Designing a minibinder for a Streptomyces clavuligerus DUF4334 protein

How can a small protein cover a surface that mixes aromatic and aliphatic side chains with charges and exposed backbone? Burying the nonpolar parts is rewarding, but each polar group that loses its water needs a new partner. That is the problem posed by this site on the DUF4334 domain-containing protein of Streptomyces clavuligerus. All structures and binding effects here are computed; none has been measured.

Target sequence: MNPDTARNRFTELEGGDPVDHRRVEAFFDDCGPLDIDDIIGEWRGAPLRTGHKGVAQLDGLDWYGKVFRSRFDITPVACRDASGRLTDRHGYGGAGLWRVEFRGVVSLSLVYDRHPIVDHFRRVDEDTLIGVMDGGPDLLDEGKHFYFSLRRR

Starting design, an 88-residue minibinder: MKIKKIRVKRSNIYLLIFIQRYLRIRRESDGKKVSDEEILEKLKEFFKEVAIKFPENPEEMDAEMKEWFEALKNVKDEDIIIVVEPDE

Backbone model:
């Protein structure tokens, strides 16, 4: 899928509230992989609004996004503190990056240090990723995964 | 250089947390000899502190961790591809 088509499809999905979970899943599956050099940096995050229970929980954290400094130096749940700095304010801990084959594509996934959670990423364009949260059955909402966007700052 | 695929059931994703911690311990040891058994014990103590539930079959977990340790002796961690499988 070319970058302009991917960007247009994703913008439409991000604008939905609610957006059909199946459309988000199909879009994720159409997106290609990324490498570690592609993910380094500061990324602003937002949930895809499919009606998943996790959206309200994430809104309650005032989650800003993720910061990738190196493969094993990551702040996956970055929030702004009172001074405006991005920190691990809620104590989620760090994370690491792995090459993971998920639904037929080998891409990057983030493994949390303190939680049995994995986020799988696909590339939308140079500055935009789509992610899906994976883990135990408590992370599914009626069989639905939680999807989110990351936009490079 | 060889790519190594390692299969992980979805219910066993916590194993990846163990492997991340193991790799950090190995890198921090920097040439010191620490046995895999000593590292495994340190990992188990750490994961009591973080309240991650172990599986009902701890013998299977120990065997899987030792398989990972052997793989990491022969393959760089960046050359490993993890395959996440459904539980059943």
């Amino acid at each position: 899928m070319n970058p302009d088509t991917a960007r247009n499809r994703f913008t439409e999905l991000e604008g939905g509230d609610p957006v059909d979970h199946r459309r988000v899943e199909a879009f994720f599956d159409d997106c290609g992989p990324l490498d570690i050099d592609d993910i380094i940096g500061e990324w602003r995050g937002a949930p895809l609004r499919t009606g998943h229970k996790g959206v309200a929980q994430l809104d309650g954290l005032d989650w800003y996004g993720k910061v990738f400094r190196s493969r094993f130096d990551i702040t996956p749940v970055a929030c702004r503190d009172a001074s405006g700095r991005l920190t691990d304010r809620h104590g989620y801990g760090g994370a690491g990056l792995w090459r993971v084959e998920f639904r037929g594509v080998v891409s990057l996934s983030l493994v949390y240090d303190r939680h049995p959670i994995v986020d799988h990423f696909r590339r939308v364009d140079e500055d935009t990723l789509i992610g899906v949260m994976d883990g135990g059955p408590d992370l599914l909402d009626e069989g639905k995964h939680f999807y989110f966007s990351l936009r490079r700052r | 250089m060889k790519i190594k695929k390692i299969r992980v059931k979805r219910s066993n994703i916590y194993l990846l947390i163990f492997i991340q911690r193991y790799l950090r311990i190995r890198r921090e040891s920097d040439g010191k000899k620490v046995s895999d058994e000593e590292i495994l014990e340190k990992l188990k103590e750490f994961f009591k502190e973080v309240a991650i539930k172990f599986p009902e079959n701890p013998e299977e977990m120990d065997a899987e961790m030792k398989e990972w340790f052997e793989a990491l002796k022969n393959v760089k961690d960046e050359d490993i591809i993890i395959v996440v499988e459904p539980d059943e």

The binder starts with its first helix against target Trp98, Val111 and the loop from Asp113 to Pro116, and its second strand paired with target Arg99 and Glu101. Each trial is made on the running best and compared with it.

Trial 1. What happens when binder alanine 51, in a loop, is changed to lysine? Result: Computed binding goes up, and Lys51 is carried forward. Neither residue touches the target steadily. Elsewhere, binder Ile13 trades target Val118 for His120, and binder Tyr14 gains target Pro116 and Gly135. The effect may be indirect, since no local contact explains it.

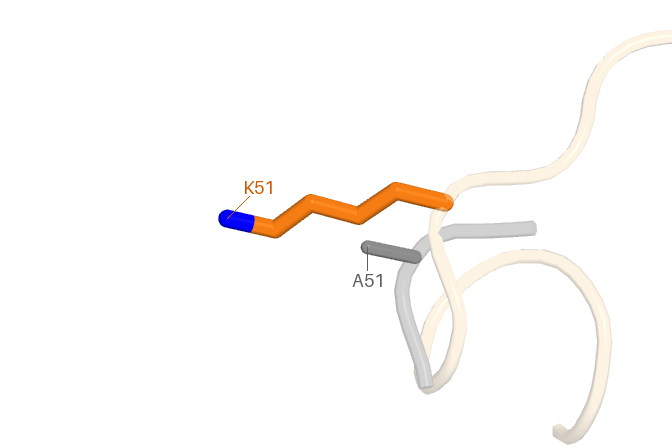
Alanine 51 to lysine, with no target residue near enough to draw; throughout the close-ups, old side chains are gray, new ones orange and target residues blue. These views use one predicted model apiece and draw its polar contacts as dashes; a bond that most other predictions lack is treated as absent in the text.

Trial 2. How does the second strand respond to isoleucine 82 to tryptophan? Result: The mutation is predicted to be damaging. Both residues lie against target Trp98 and Val100 and form backbone hydrogen bonds with Arg99 and Glu101. The larger ring finds no new partner and may suit the strand less well, though the contacts do not show why.

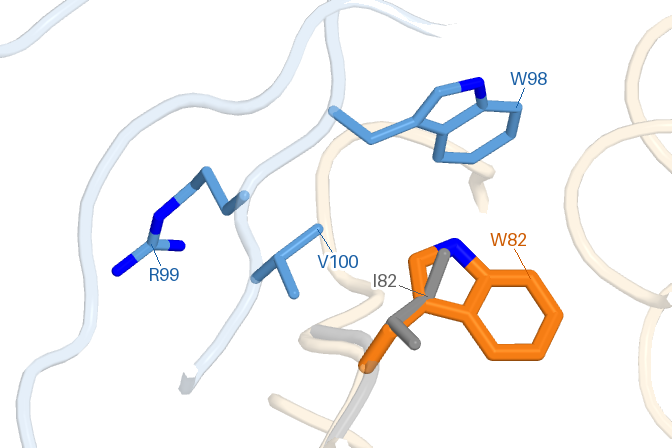
Isoleucine 82 to tryptophan, beside target Trp98, Arg99 and Val100.

Trial 3. What follows from isoleucine 17 to valine with leucine 23 to phenylalanine, both in the first helix? Result: The pair is predicted to be tolerated, with no advantage, and is not kept. Ile17 rests against target Asp113, Arg114 and His115, whereas the shorter valine only grazes that loop. Phe23 meets target Trp98 as leucine does, suggesting room for either nonpolar shape.

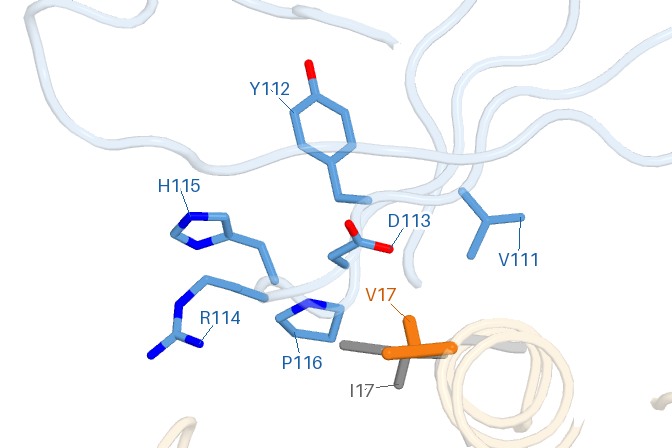
Isoleucine 17 to valine, with target Val111 through Pro116.

Trial 4. And tyrosine 14 to glutamine with isoleucine 17 to histidine? Result: This is a predicted loss. The binder shifts, and Gln14 gives up tyrosine's contact with target Gly135 while hydrogen-bonding to the backbone of Tyr112, His115 and Ile117. His17 moves over to bond with target Trp98 and Asp113, the partners of binder Gln20 in the running best. New hydrogen bonds need not pay for a displaced helix.

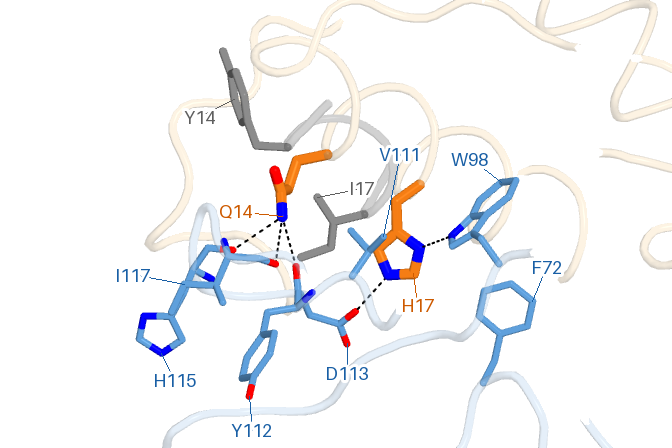
Tyrosine 14 to glutamine and isoleucine 17 to histidine, the old binder laid onto the new pose, near target Trp98, Tyr112, Asp113 and His115.

Trial 5. What about tyrosine 14 to histidine with isoleucine 17 to alanine? Result: Computed binding is essentially unchanged, and the running best stands. His14 retains target Pro116 but loses Gly135, and Ala17 hardly reaches the loop that isoleucine covers. Together with trial 3, this suggests that bulk at binder position 17 is dispensable.

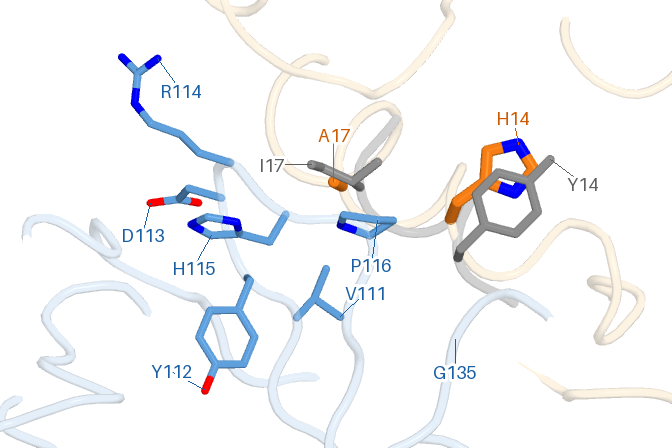
Tyrosine 14 to histidine and isoleucine 17 to alanine, with target Val111 through Pro116 and Gly135.

Trial 6. How do isoleucine 13 to tryptophan, in the first helix, and valine 84 to leucine, in the second strand, fare together? Result: They are computed to be unfavorable. Trp13 leaves target His120 and Asp134 and lies on Pro116, Gly135 and Gly136, perhaps crowding out binder Tyr14, which loses its contacts there. Leu84 keeps the backbone bond to target Glu101 but swaps Phe102 for Val100. Either mutation could be responsible.

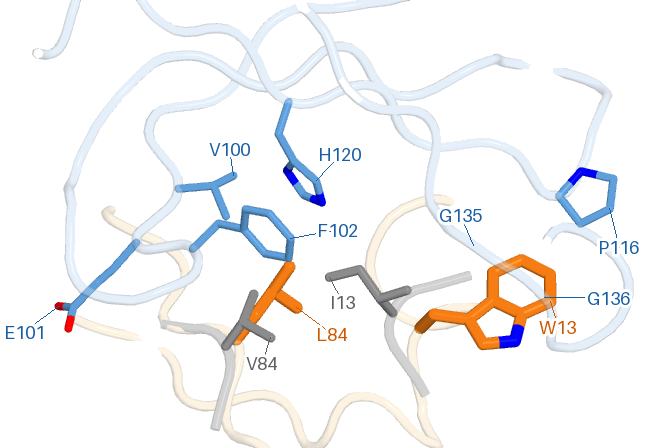
Isoleucine 13 to tryptophan and valine 84 to leucine, with target Val100 through Phe102, Pro116, His120, Gly135 and Gly136.

Trial 7. What does arginine 10 to proline do in the loop before the first helix? Result: It is predicted to be tolerated but no better, so arginine stays. Arg10 lies against target Phe102, forms a salt bridge with Asp134 and hydrogen-bonds to His145. Proline instead contacts target Gly135 and makes a backbone bond with Gly136, which may compensate for the missing charge.

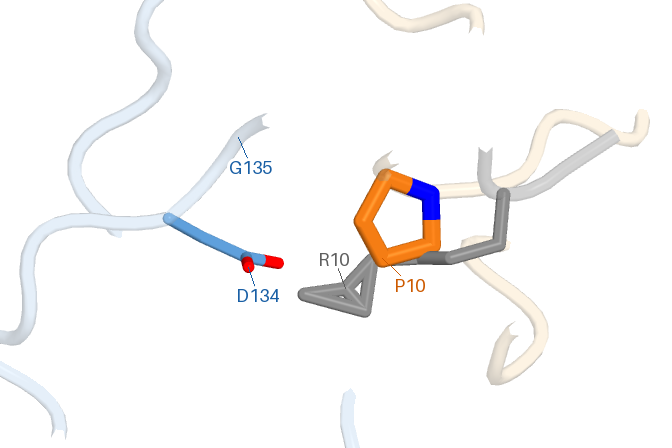
Arginine 10 to proline, the old binder laid onto the new pose, near target Asp134 and Gly135.

Trial 8. Suppose arginine 10 goes to lysine and, in the first helix, leucine 16 to arginine? Result: Computed binding goes down. Lys10 preserves all of arginine's partners, while Arg16 abandons target Val111 and Val118 for a salt bridge with Asp134. The likelier cost is lost nonpolar packing at position 16, although that mutation is not tested alone.

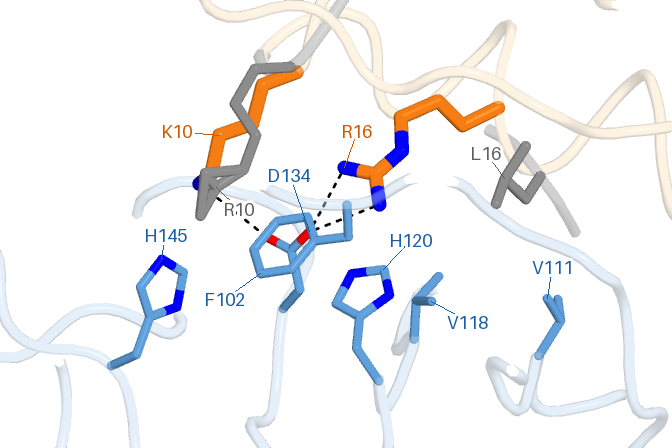
Arginine 10 to lysine and leucine 16 to arginine, with target Phe102, Val111, Val118, Asp134 and His145.

Trial 9. What comes of glutamate 49 to glycine in the second helix? Result: The outcome is a predicted loss. Glu49 forms a salt bridge with target Arg114, whereas glycine makes no lasting contact and the binder shifts. The bridge may help hold the binder in position, and glycine may also loosen the helix.

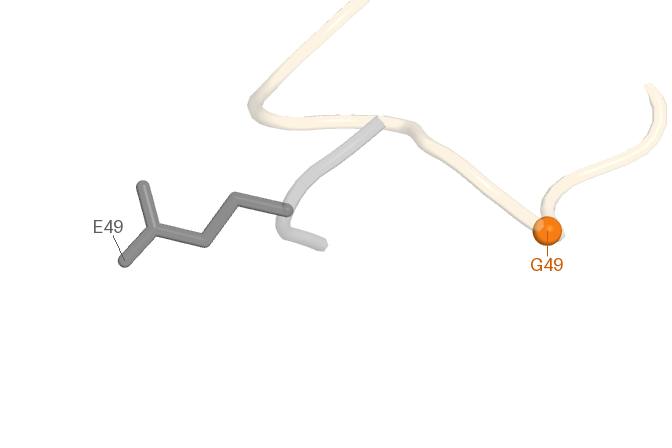
Glutamate 49 to glycine, the old binder laid onto the new pose, with no target residue near enough to draw.

Trial 10. What of glutamate 49 to aspartate with isoleucine 82 to leucine? Result: The combination is computed to be unfavorable. Asp49 keeps the negative charge but loses the bridge to target Arg114, and the pose changes. Leu82 reproduces isoleucine's packing and backbone bonds, so the contacts point toward position 49.

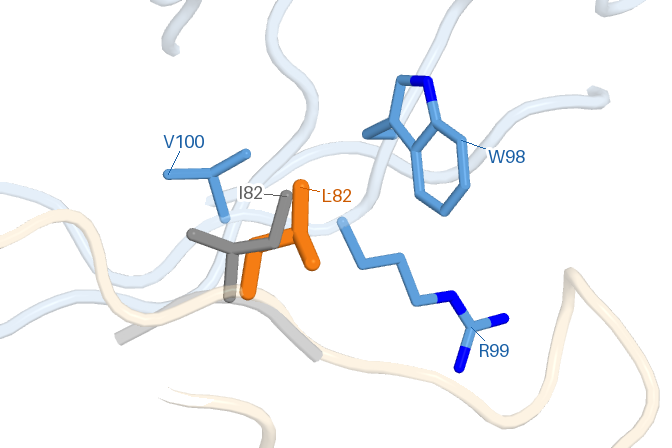
Isoleucine 82 to leucine, beside target Trp98, Arg99 and Val100.

Trial 11. And glutamate 49 to aspartate alone? Result: Computed binding falls. Again the bridge to target Arg114 disappears and the binder moves, so the previous loss does not require Leu82. Aspartate is one methylene shorter than glutamate, which suggests that reach matters as well as charge.

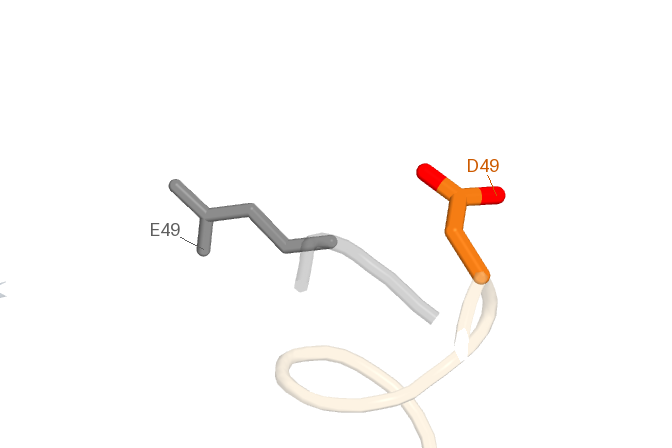
Glutamate 49 to aspartate, the old binder laid onto the new pose, with no target residue near enough to draw.

Trial 12. What does glutamine 20 to tyrosine do in the first helix? Result: It is predicted to be severely damaging. Gln20 hydrogen-bonds to target Trp98 and Asp113 and to the backbone of Gly96 and Val111. Tyrosine rests against target Phe72 and Trp98 without any of those bonds, and the binder shifts. A slender amide, both donor and acceptor, apparently satisfies this polar cluster as a bulky ring cannot.

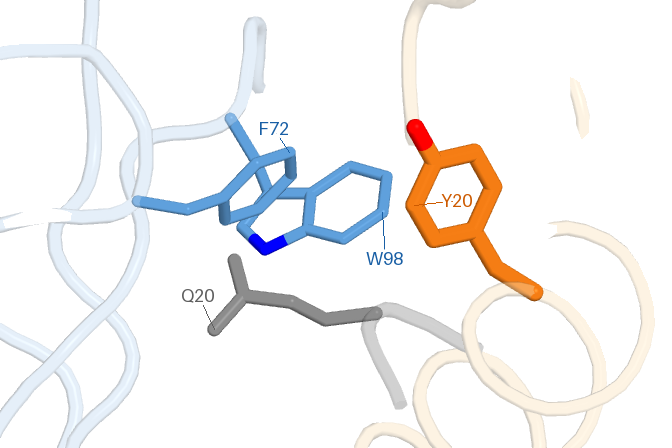
Glutamine 20 to tyrosine, the old binder laid onto the new pose, beside target Phe72 and Trp98.

Trial 13. How about glutamate 78 to valine, in a loop, with isoleucine 81 to threonine, in the second strand? Result: A large predicted loss follows. Position 78 only brushes the target with either residue. Ile81 lies against target Arg99 and Val106, but the smaller, polar threonine loses Val106 and scarcely meets Arg99. That packing is a plausible cause, though removing a negative charge near target Arg71 and Arg99 could contribute.

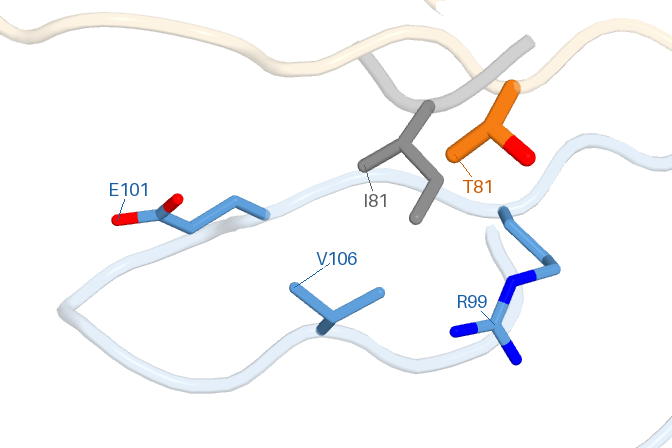
Isoleucine 81 to threonine, with target Arg99, Glu101 and Val106.

Trial 14. What is the effect of arginine 21 to valine, in the first helix, with valine 50 to isoleucine, in the second? Result: The pair is computed to be favorable and becomes the running best. Arg21 sits near the like charge of target Arg114, and valine plausibly relieves that repulsion. Ile50 contacts Arg114 as Val50 does. Binder Gln20 also gains a bond to the backbone of target Tyr112, and binder Ile52 gains contact with His115. Neither mutation can be credited alone.

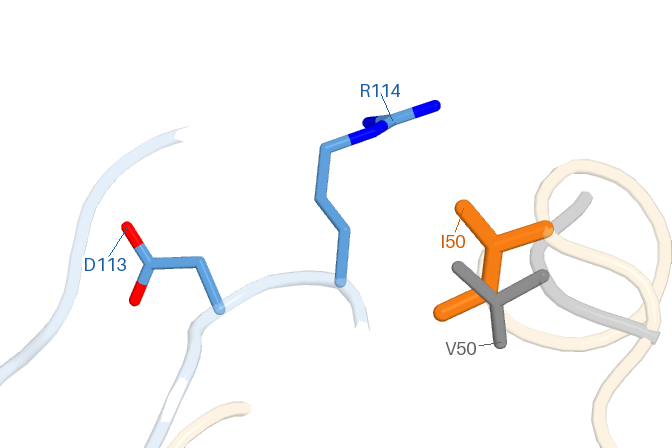
Valine 50 to isoleucine, near target Asp113 and Arg114.

Trial 15. What happens with isoleucine 13 to histidine and leucine 23 to phenylalanine? Result: Computed binding goes down. His13 contacts target Gly135 in place of His120, while Phe23 stays on target Trp98. Because Phe23 is part of the tolerated pair in trial 3, suspicion falls on the polar ring at position 13, without proof.

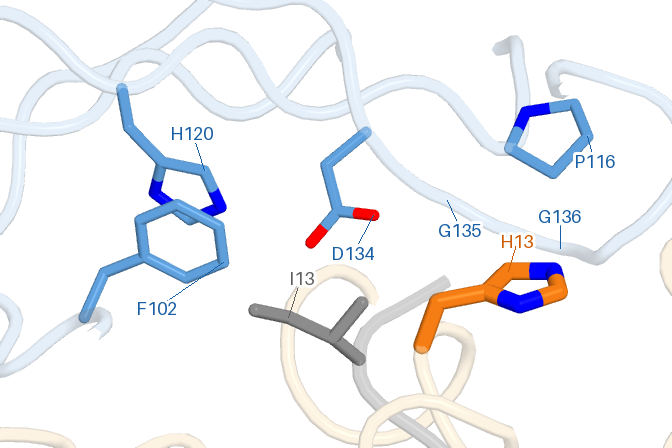
Isoleucine 13 to histidine, with target Phe102, Pro116, His120 and Asp134 through Gly136.

Trial 16. What about isoleucine 17 to aspartate with valine 21 back to arginine? Result: The pair is predicted to be damaging. Asp17 gives up isoleucine's packing and brings a negative charge near target Asp113, while Arg21, like valine, only skims that residue. The new contacts of binder Gln20 and Ile52 from trial 14 vanish. Since smaller residues at 17 are tolerated, aspartate's charge or arginine's return seems likelier to blame than lost bulk.

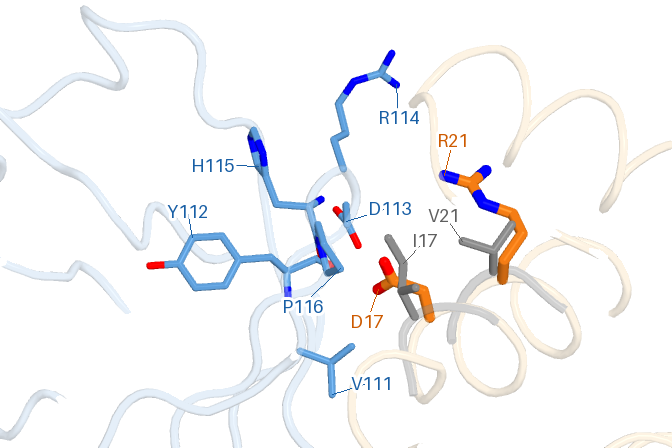
Isoleucine 17 to aspartate and valine 21 to arginine, with target Val111 through Pro116.

The overall best is the design from trial 14, carrying Val21, Ile50 and Lys51. Its computed binding is far better than that of the start, and its interface is modelled with confidence.

Final sequence: MKIKKIRVKRSNIYLLIFIQVYLRIRRESDGKKVSDEEILEKLKEFFKEIKIKFPENPEEMDAEMKEWFEALKNVKDEDIIIVVEPDE

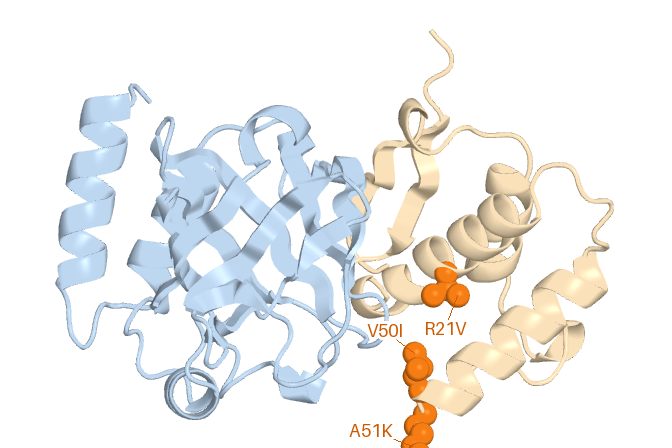
The final complex, with the target pale blue, the binder pale orange and the side chains that differ from the start as orange spheres.

What does this target want from a binder? The predictions favor a glutamine at binder position 20, bonded to target Trp98, Asp113 and the nearby backbone. Around it they favor nonpolar side chains: Leu16 on target Val111 and Val118, Ile13 on His120, and leucine or phenylalanine at 23 on Trp98. The binder's second strand should pair with target Arg99 and Glu101, with isoleucines at 81 and 82 covering Val106, Trp98 and Val100.

Near target Arg114, the predictions favor Val21 with Ile50, and glutamate over aspartate or glycine at 49, although its salt bridge is not a steady contact in the final model. They also favor lysine at 51, for unclear reasons. Binder position 10 accepts proline, and 17 appears to accept smaller nonpolar residues. The clearest things to avoid are tyrosine at 20 and tryptophan at 82. Paired mutations also caution against rings at 13, charge at 16, 17 or 21, and a small polar residue at 81.